User: The target is a Pseudomonadota protein of the glyoxalase/bleomycin resistance protein/dioxygenase superfamily, and the binder is an antibody Fv.

Target: MAETTGLNHLGLAVRDLAQTTAFFTDALGFDEIGRDETYPRTTVTDGTVRLTLWQTDAGAAAFDRRANIGLHHLALTVPSEAALMAIAQKLSATPGVRIAFMPEPMGAGPRKHMMLHEPGGIRIELVWPGA

Starting design: VH: EVQLVESGGGLIQPGGSLRLSCAASGLTFSKYAISWVRQAPGKGLEWVSVIRRAGKTFYADSVKGRFTISRDNSKNTLYLQMNSLRAEDTAVYYCARLLSGDSSWGQGTLVTVSS VL: DIQMTQSPSSLSASVGDRVTITCQASQDIYKYLNWYQQKPGKAPKLLIYDISKLKTGVPSRFSGSGSGTDFTFTISSLQPEDIATYYCQQIDVNQTTFGQGTRLEIK

How does it sit?

Expert: It lies across the target's strand from D31 to D36, with each chain numbered sequentially. Heavy-chain K31, R52 and R53 pair with the target's acidic D26 and D31, while CDR-H3 runs along E32 to R35. The light chain reaches target H9, D36, E37, R41 and the strands bearing T43 and R50. All structures and binding outcomes here are computed, not measured.

User: The first round combines heavy-chain Y32->T and light-chain T56->W. The tyrosine rests on target E32 and hydrogen-bonds to R35; the threonine hydrogen-bonds to E37. Does this strengthen or weaken the complex?

Expert: It is predicted to weaken it, and the model cannot place the binder reliably. Lost hydrogen bonds on either chain could be responsible. The starting design remains the current lead.

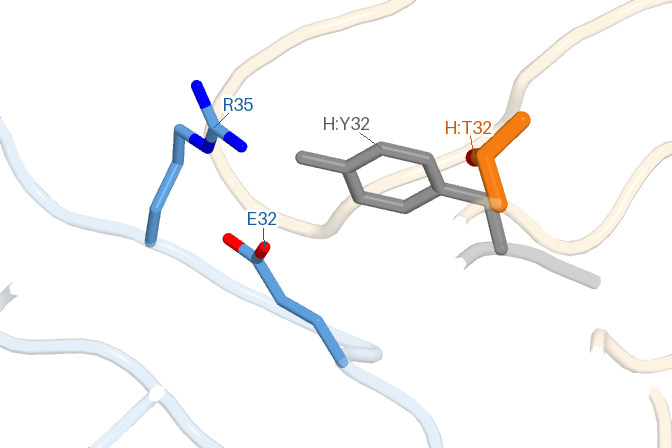
Heavy-chain Y32->T near target E32 and R35, with the old side chain gray, the new one orange and target residues blue. These views use one predicted model apiece and draw its polar contacts as dashes; only those that persist from model to model count as bonds in the text.

User: Light-chain K53 forms a salt bridge with target D36 and lies near the similarly charged R41. Would you expect K53->D to help engagement?

Expert: No, predicted engagement seems unaffected, so K53 stays. The aspartate sits near D36, and light-chain Y30 gains contact with target N8. Relieving repulsion from R41 may offset the new repulsion from D36.

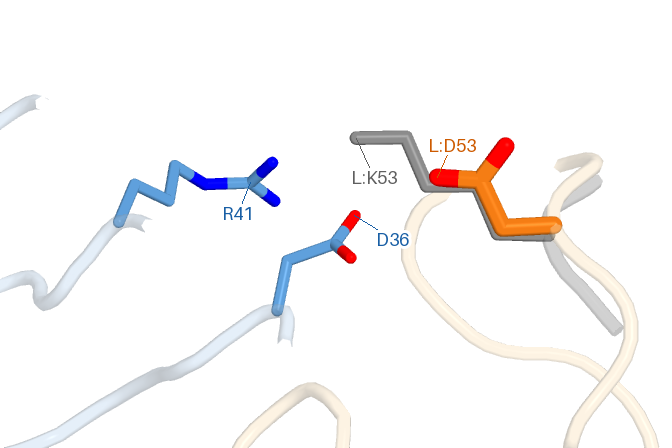
Light-chain K53->D beside target D36 and R41.

User: Characterise heavy-chain R52->W and S100->L with light-chain Y30->I. R52 binds target D31 and the D46 backbone, S100 makes a backbone hydrogen bond with I33, and Y30 leans on H9.

Expert: Unfavourable: predicted binding suffers, and no dependable arrangement emerges. Polar groups give way to hydrophobic ones at each site, which may suit this surface poorly, but no single replacement can be blamed.

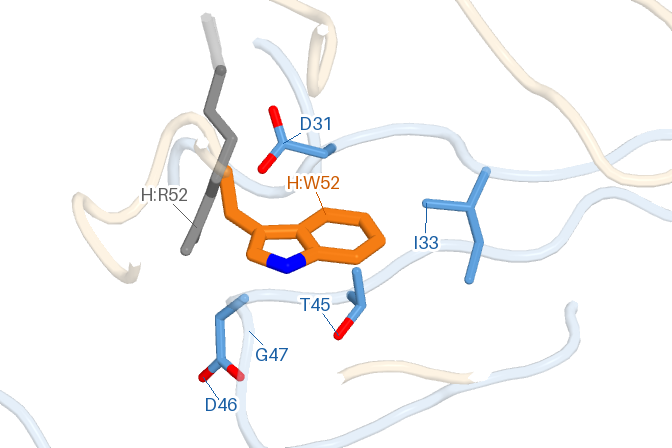
Heavy-chain R52->W with target D31, I33, T45, D46 and G47.

User: Light-chain K31, in CDR-L1, has no consistent target contact. Claim: K31->I and the current lead bind about equally. True or false?

Expert: False; the variant is predicted to bind better and becomes the current lead. The isoleucine has no consistent contact either, so direct interactions don't explain the gain. It may influence the neighbouring light-chain Y30 and Y32.

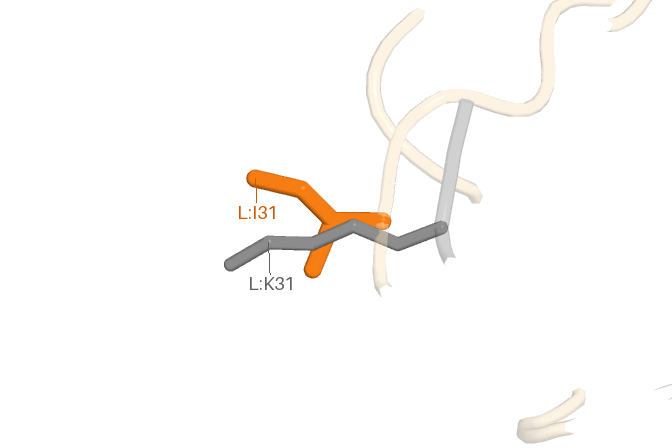
Light-chain K31->I, with no target residue close enough to draw.

User: Next are heavy-chain K31->S and L99->Y with light-chain K53->I. The lysines pair with target D26 and D36 respectively, and L99 lies against E32, I33 and R35. Is affinity gained or lost?

Expert: Predicted affinity is lost, and the docking becomes uncertain. Since light-chain K53 tolerated charge reversal, suspicion falls more on losing the D26 pairing or crowding the strand with tyrosine.

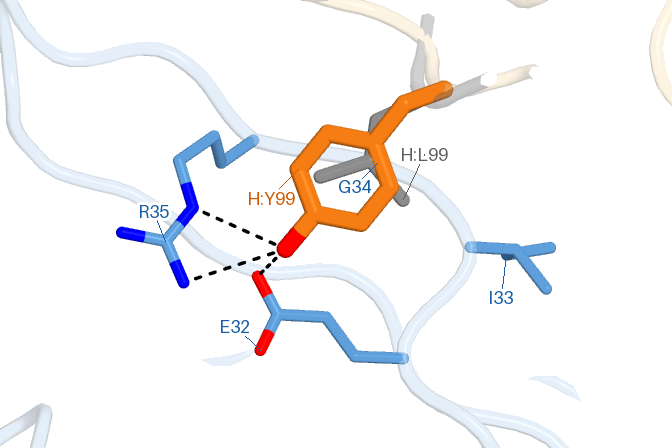
Heavy-chain L99->Y against target E32, I33, G34 and R35.

User: Heavy-chain S100 bonds to the target's I33 backbone, and light-chain Y30 now hydrogen-bonds to H9 as well as touching it. Do S100->Y and Y30->N strengthen or weaken the complex?

Expert: They weaken it greatly in the prediction, leaving no trustworthy pose. A large ring at heavy-chain 100 could push the backbones apart, while asparagine lacks tyrosine's reach toward H9. Either could account for it.

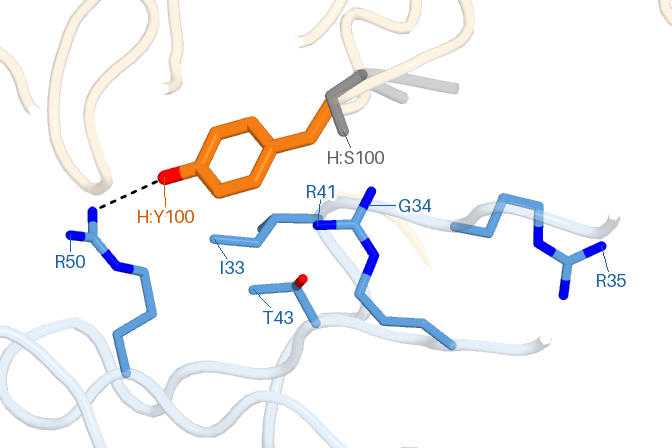
Heavy-chain S100->Y among target I33, G34, R35, R41, T43 and R50.

User: Would you expect heavy-chain R52->D and R53->Y with light-chain Y32->Q to help? R52 pairs with target D31, R53 pairs with D26 and bonds to T25 and D31, and Y32 rests on T43 and R50.

Expert: No, they should hinder engagement severely, and the model finds no settled placement. Putting aspartate opposite target D31 probably turns attraction into repulsion, though the other replacements may contribute.

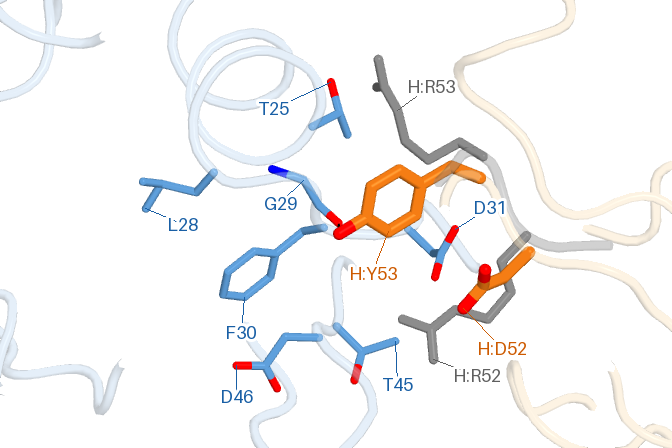
Heavy-chain R53->Y and R52->D near target T25, G29, F30, D31 and D46.

User: Characterise heavy-chain K31->Y alone, at the lysine that forms a salt bridge with target D26.

Expert: Unfavourable: computed binding suffers, and the pose is unreliable. Tyrosine cannot supply a positive charge, nor could the earlier serine, which suggests that this pairing with the target's helix matters.

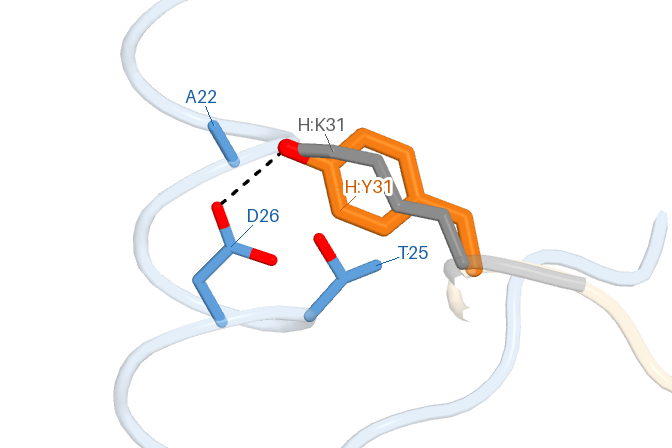
Heavy-chain K31->Y beside target A22, T25 and D26.

User: Heavy-chain L98 grazes target I33, and heavy-chain G101 grazes G34 and R35. Claim: L98->M with G101->L binds about as well as the current lead.

Expert: False; predicted binding is far worse, with no clear docking. Glycine allows tight turns and close approach, so leucine may distort CDR-H3, although the methionine's share is unknown.

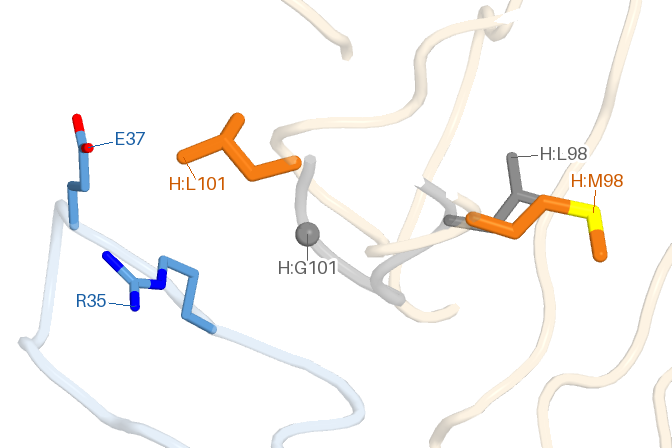
Heavy-chain G101->L and L98->M near target R35 and E37.

User: Now heavy-chain G101->L comes with light-chain D50->A. That aspartate pairs with target R41 but sits near the acidic D36. Does the variant gain or lose affinity?

Expert: It loses a great deal of predicted affinity, and its position is again unresolved. The shared leucine points toward the glycine site, but the missing salt bridge could also matter.

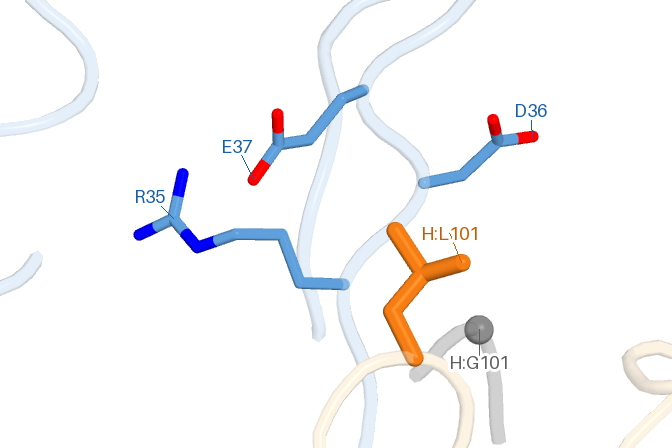
Heavy-chain G101->L near target R35, D36 and E37.

User: Do heavy-chain G101->Y and light-chain Y30->V and D50->I strengthen or weaken the complex? The original residues meet target G34 and R35, H9, and R41, respectively.

Expert: The modelled complex is much weaker, without a credible pose. Bulk at the glycine and loss of the light-chain tyrosine are both plausible causes, and the isoleucine's effect cannot be separated from theirs.

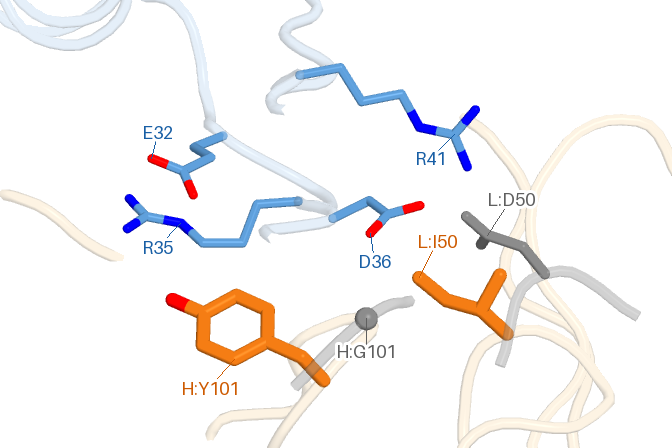
Light-chain D50->I and heavy-chain G101->Y with target E32, R35, D36 and R41.

User: Would you expect heavy-chain R53->N to help? The arginine pairs with target D26, hydrogen-bonds to the T25 backbone, and bonds to D31 through its own backbone.

Expert: No, engagement looks unchanged in the prediction, so R53 stays. Asparagine loses the salt bridge but keeps the bonds to T25 and D31 and adds one to the F30 backbone. Hydrogen bonding can apparently stand in for charge here.

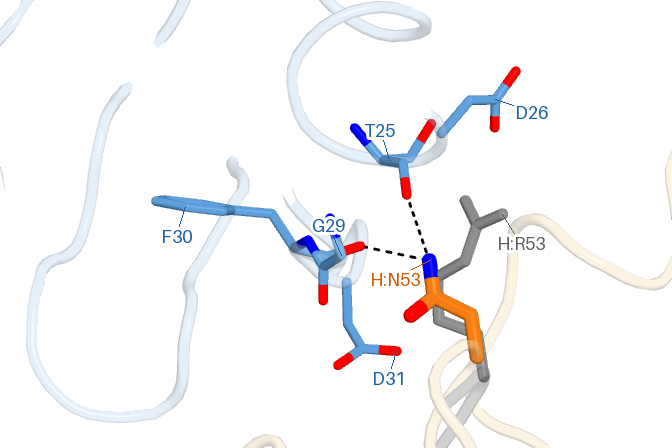
Heavy-chain R53->N with target T25, D26, G29, F30 and D31.

User: Characterise heavy-chain R52->K. The arginine lies against target D31, forms a salt bridge with it and hydrogen-bonds to the D46 backbone.

Expert: Favourable: predicted binding improves, making this the current lead. Lysine still touches D31 but shows neither the salt bridge nor the hydrogen bond, so the contacts don't explain the gain. A slimmer positive side chain may simply fit better.

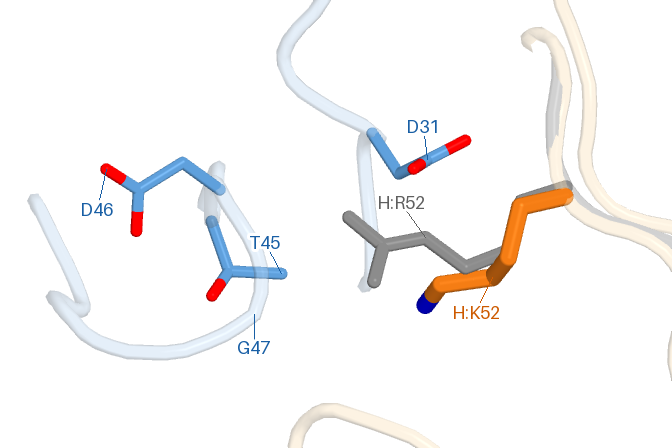
Heavy-chain R52->K near target D31, T45, D46 and G47.

User: Heavy-chain S103 has no regular target contact, and light-chain D50 still sits between target R41 and D36. Claim: S103->D with D50->I binds about as well as the current lead.

Expert: False; it is predicted to bind better, and both replacements carry forward. I50 settles against D36, while D103 makes no lasting contact. Heavy-chain L99 gains target G34 and S100 adds a backbone bond to R35, though D102 loses its contact with R35. Light-chain Y30 takes over target R50 from Y32 and drops its H9 hydrogen bond. Removing repulsion from D36 may let the binder sit closer, but neither replacement is tested alone.

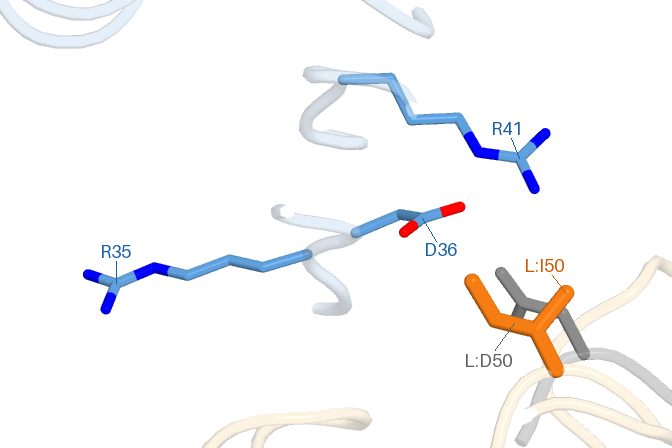
Light-chain D50->I beside target R35, D36 and R41.

User: Consider heavy-chain F29->L and L99->I with light-chain D92->G. F29 has no stable target contact, L99 covers target E32 through R35, and D92 pairs with R50. Is affinity gained or lost?

Expert: Predicted affinity is gained, giving a new current lead. L29 stays clear of the target, I99 touches E32 and G34, and G92 skims I33. Heavy-chain K52 now forms a salt bridge with D31, heavy-chain D102 returns to R35, and light-chain I91 meets I33. Heavy-chain Y32 loses its R35 bond, and R53 its packing against D31. The loops may fit the strand better, though the credit cannot be divided.

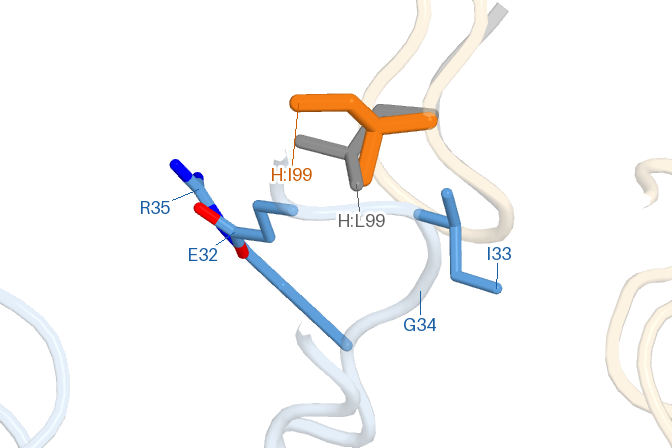
Heavy-chain L99->I along target E32, I33, G34 and R35.

User: Heavy-chain Y32 now only brushes target D31 and R35, while light-chain Y30 lies against H9 and R50 and hydrogen-bonds to T52. Do heavy-chain Y32->R and light-chain Y30->A strengthen or weaken the complex?

Expert: They are predicted to weaken it sharply. R32 merely grazes target D31, and A30 hardly reaches R50. Light-chain Y32 and I91 lose target I33, although heavy-chain I99 gains it. Stripping away the light-chain ring is the likelier cause, but arginine near target R35 may also hurt.

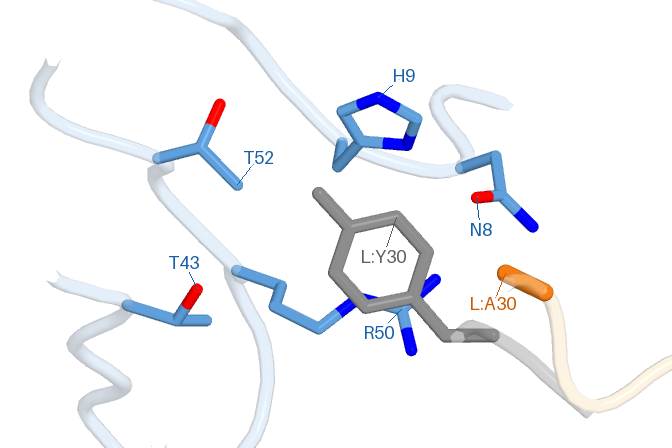
Light-chain Y30->A with target N8, H9, T43, R50 and T52.

User: Which design comes out best, and what does this target want?

Expert: The best carries heavy-chain F29->L, R52->K, L99->I and S103->D with light-chain K31->I, D50->I and D92->G. It is predicted to bind far better than the start, with a confidently modelled interface.

Final design: VH: EVQLVESGGGLIQPGGSLRLSCAASGLTLSKYAISWVRQAPGKGLEWVSVIKRAGKTFYADSVKGRFTISRDNSKNTLYLQMNSLRAEDTAVYYCARLISGDDSWGQGTLVTVSS VL: DIQMTQSPSSLSASVGDRVTITCQASQDIYIYLNWYQQKPGKAPKLLIYIISKLKTGVPSRFSGSGSGTDFTFTISSLQPEDIATYYCQQIGVNQTTFGQGTRLEIK

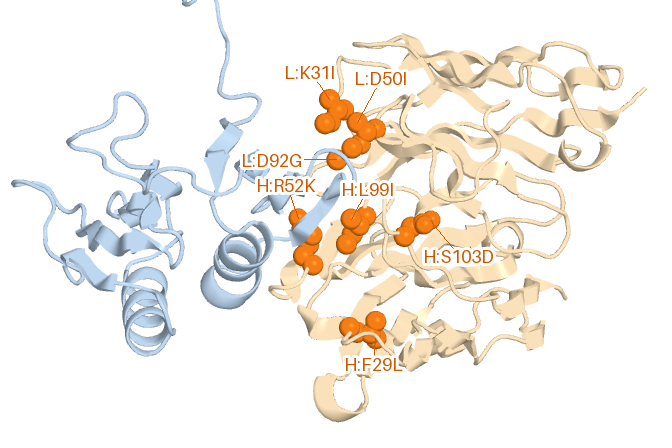
The final complex, with the target pale blue, the binder pale orange and side chains differing from the start as orange spheres.

The predictions favor positive side chains at the target's acidic D26 and D31: lysine at heavy-chain 31, and lysine over arginine at 52. Heavy-chain 53 needs a hydrogen-bond donor, it seems, and accepts arginine or asparagine.

Along the target's E32 to R35 strand, they favor a compact CDR-H3, with aliphatic I99, S100 bonding backbone to backbone, glycine at 101, and D102 pairing with R35. On the light chain, they favor Y30 against target H9, R50 and T52, Y32 and I91 against I33, and V93 and N94 around G47. Uncharged I50 suits the spot beside target D36, and isoleucine at light-chain 31 helps without a direct contact.

Avoid tyrosine at heavy-chain 31. Be wary too of bulk at heavy-chain 100 or 101, an acid facing target D31, and replacing the interface tyrosines, although those warnings come from combined replacements.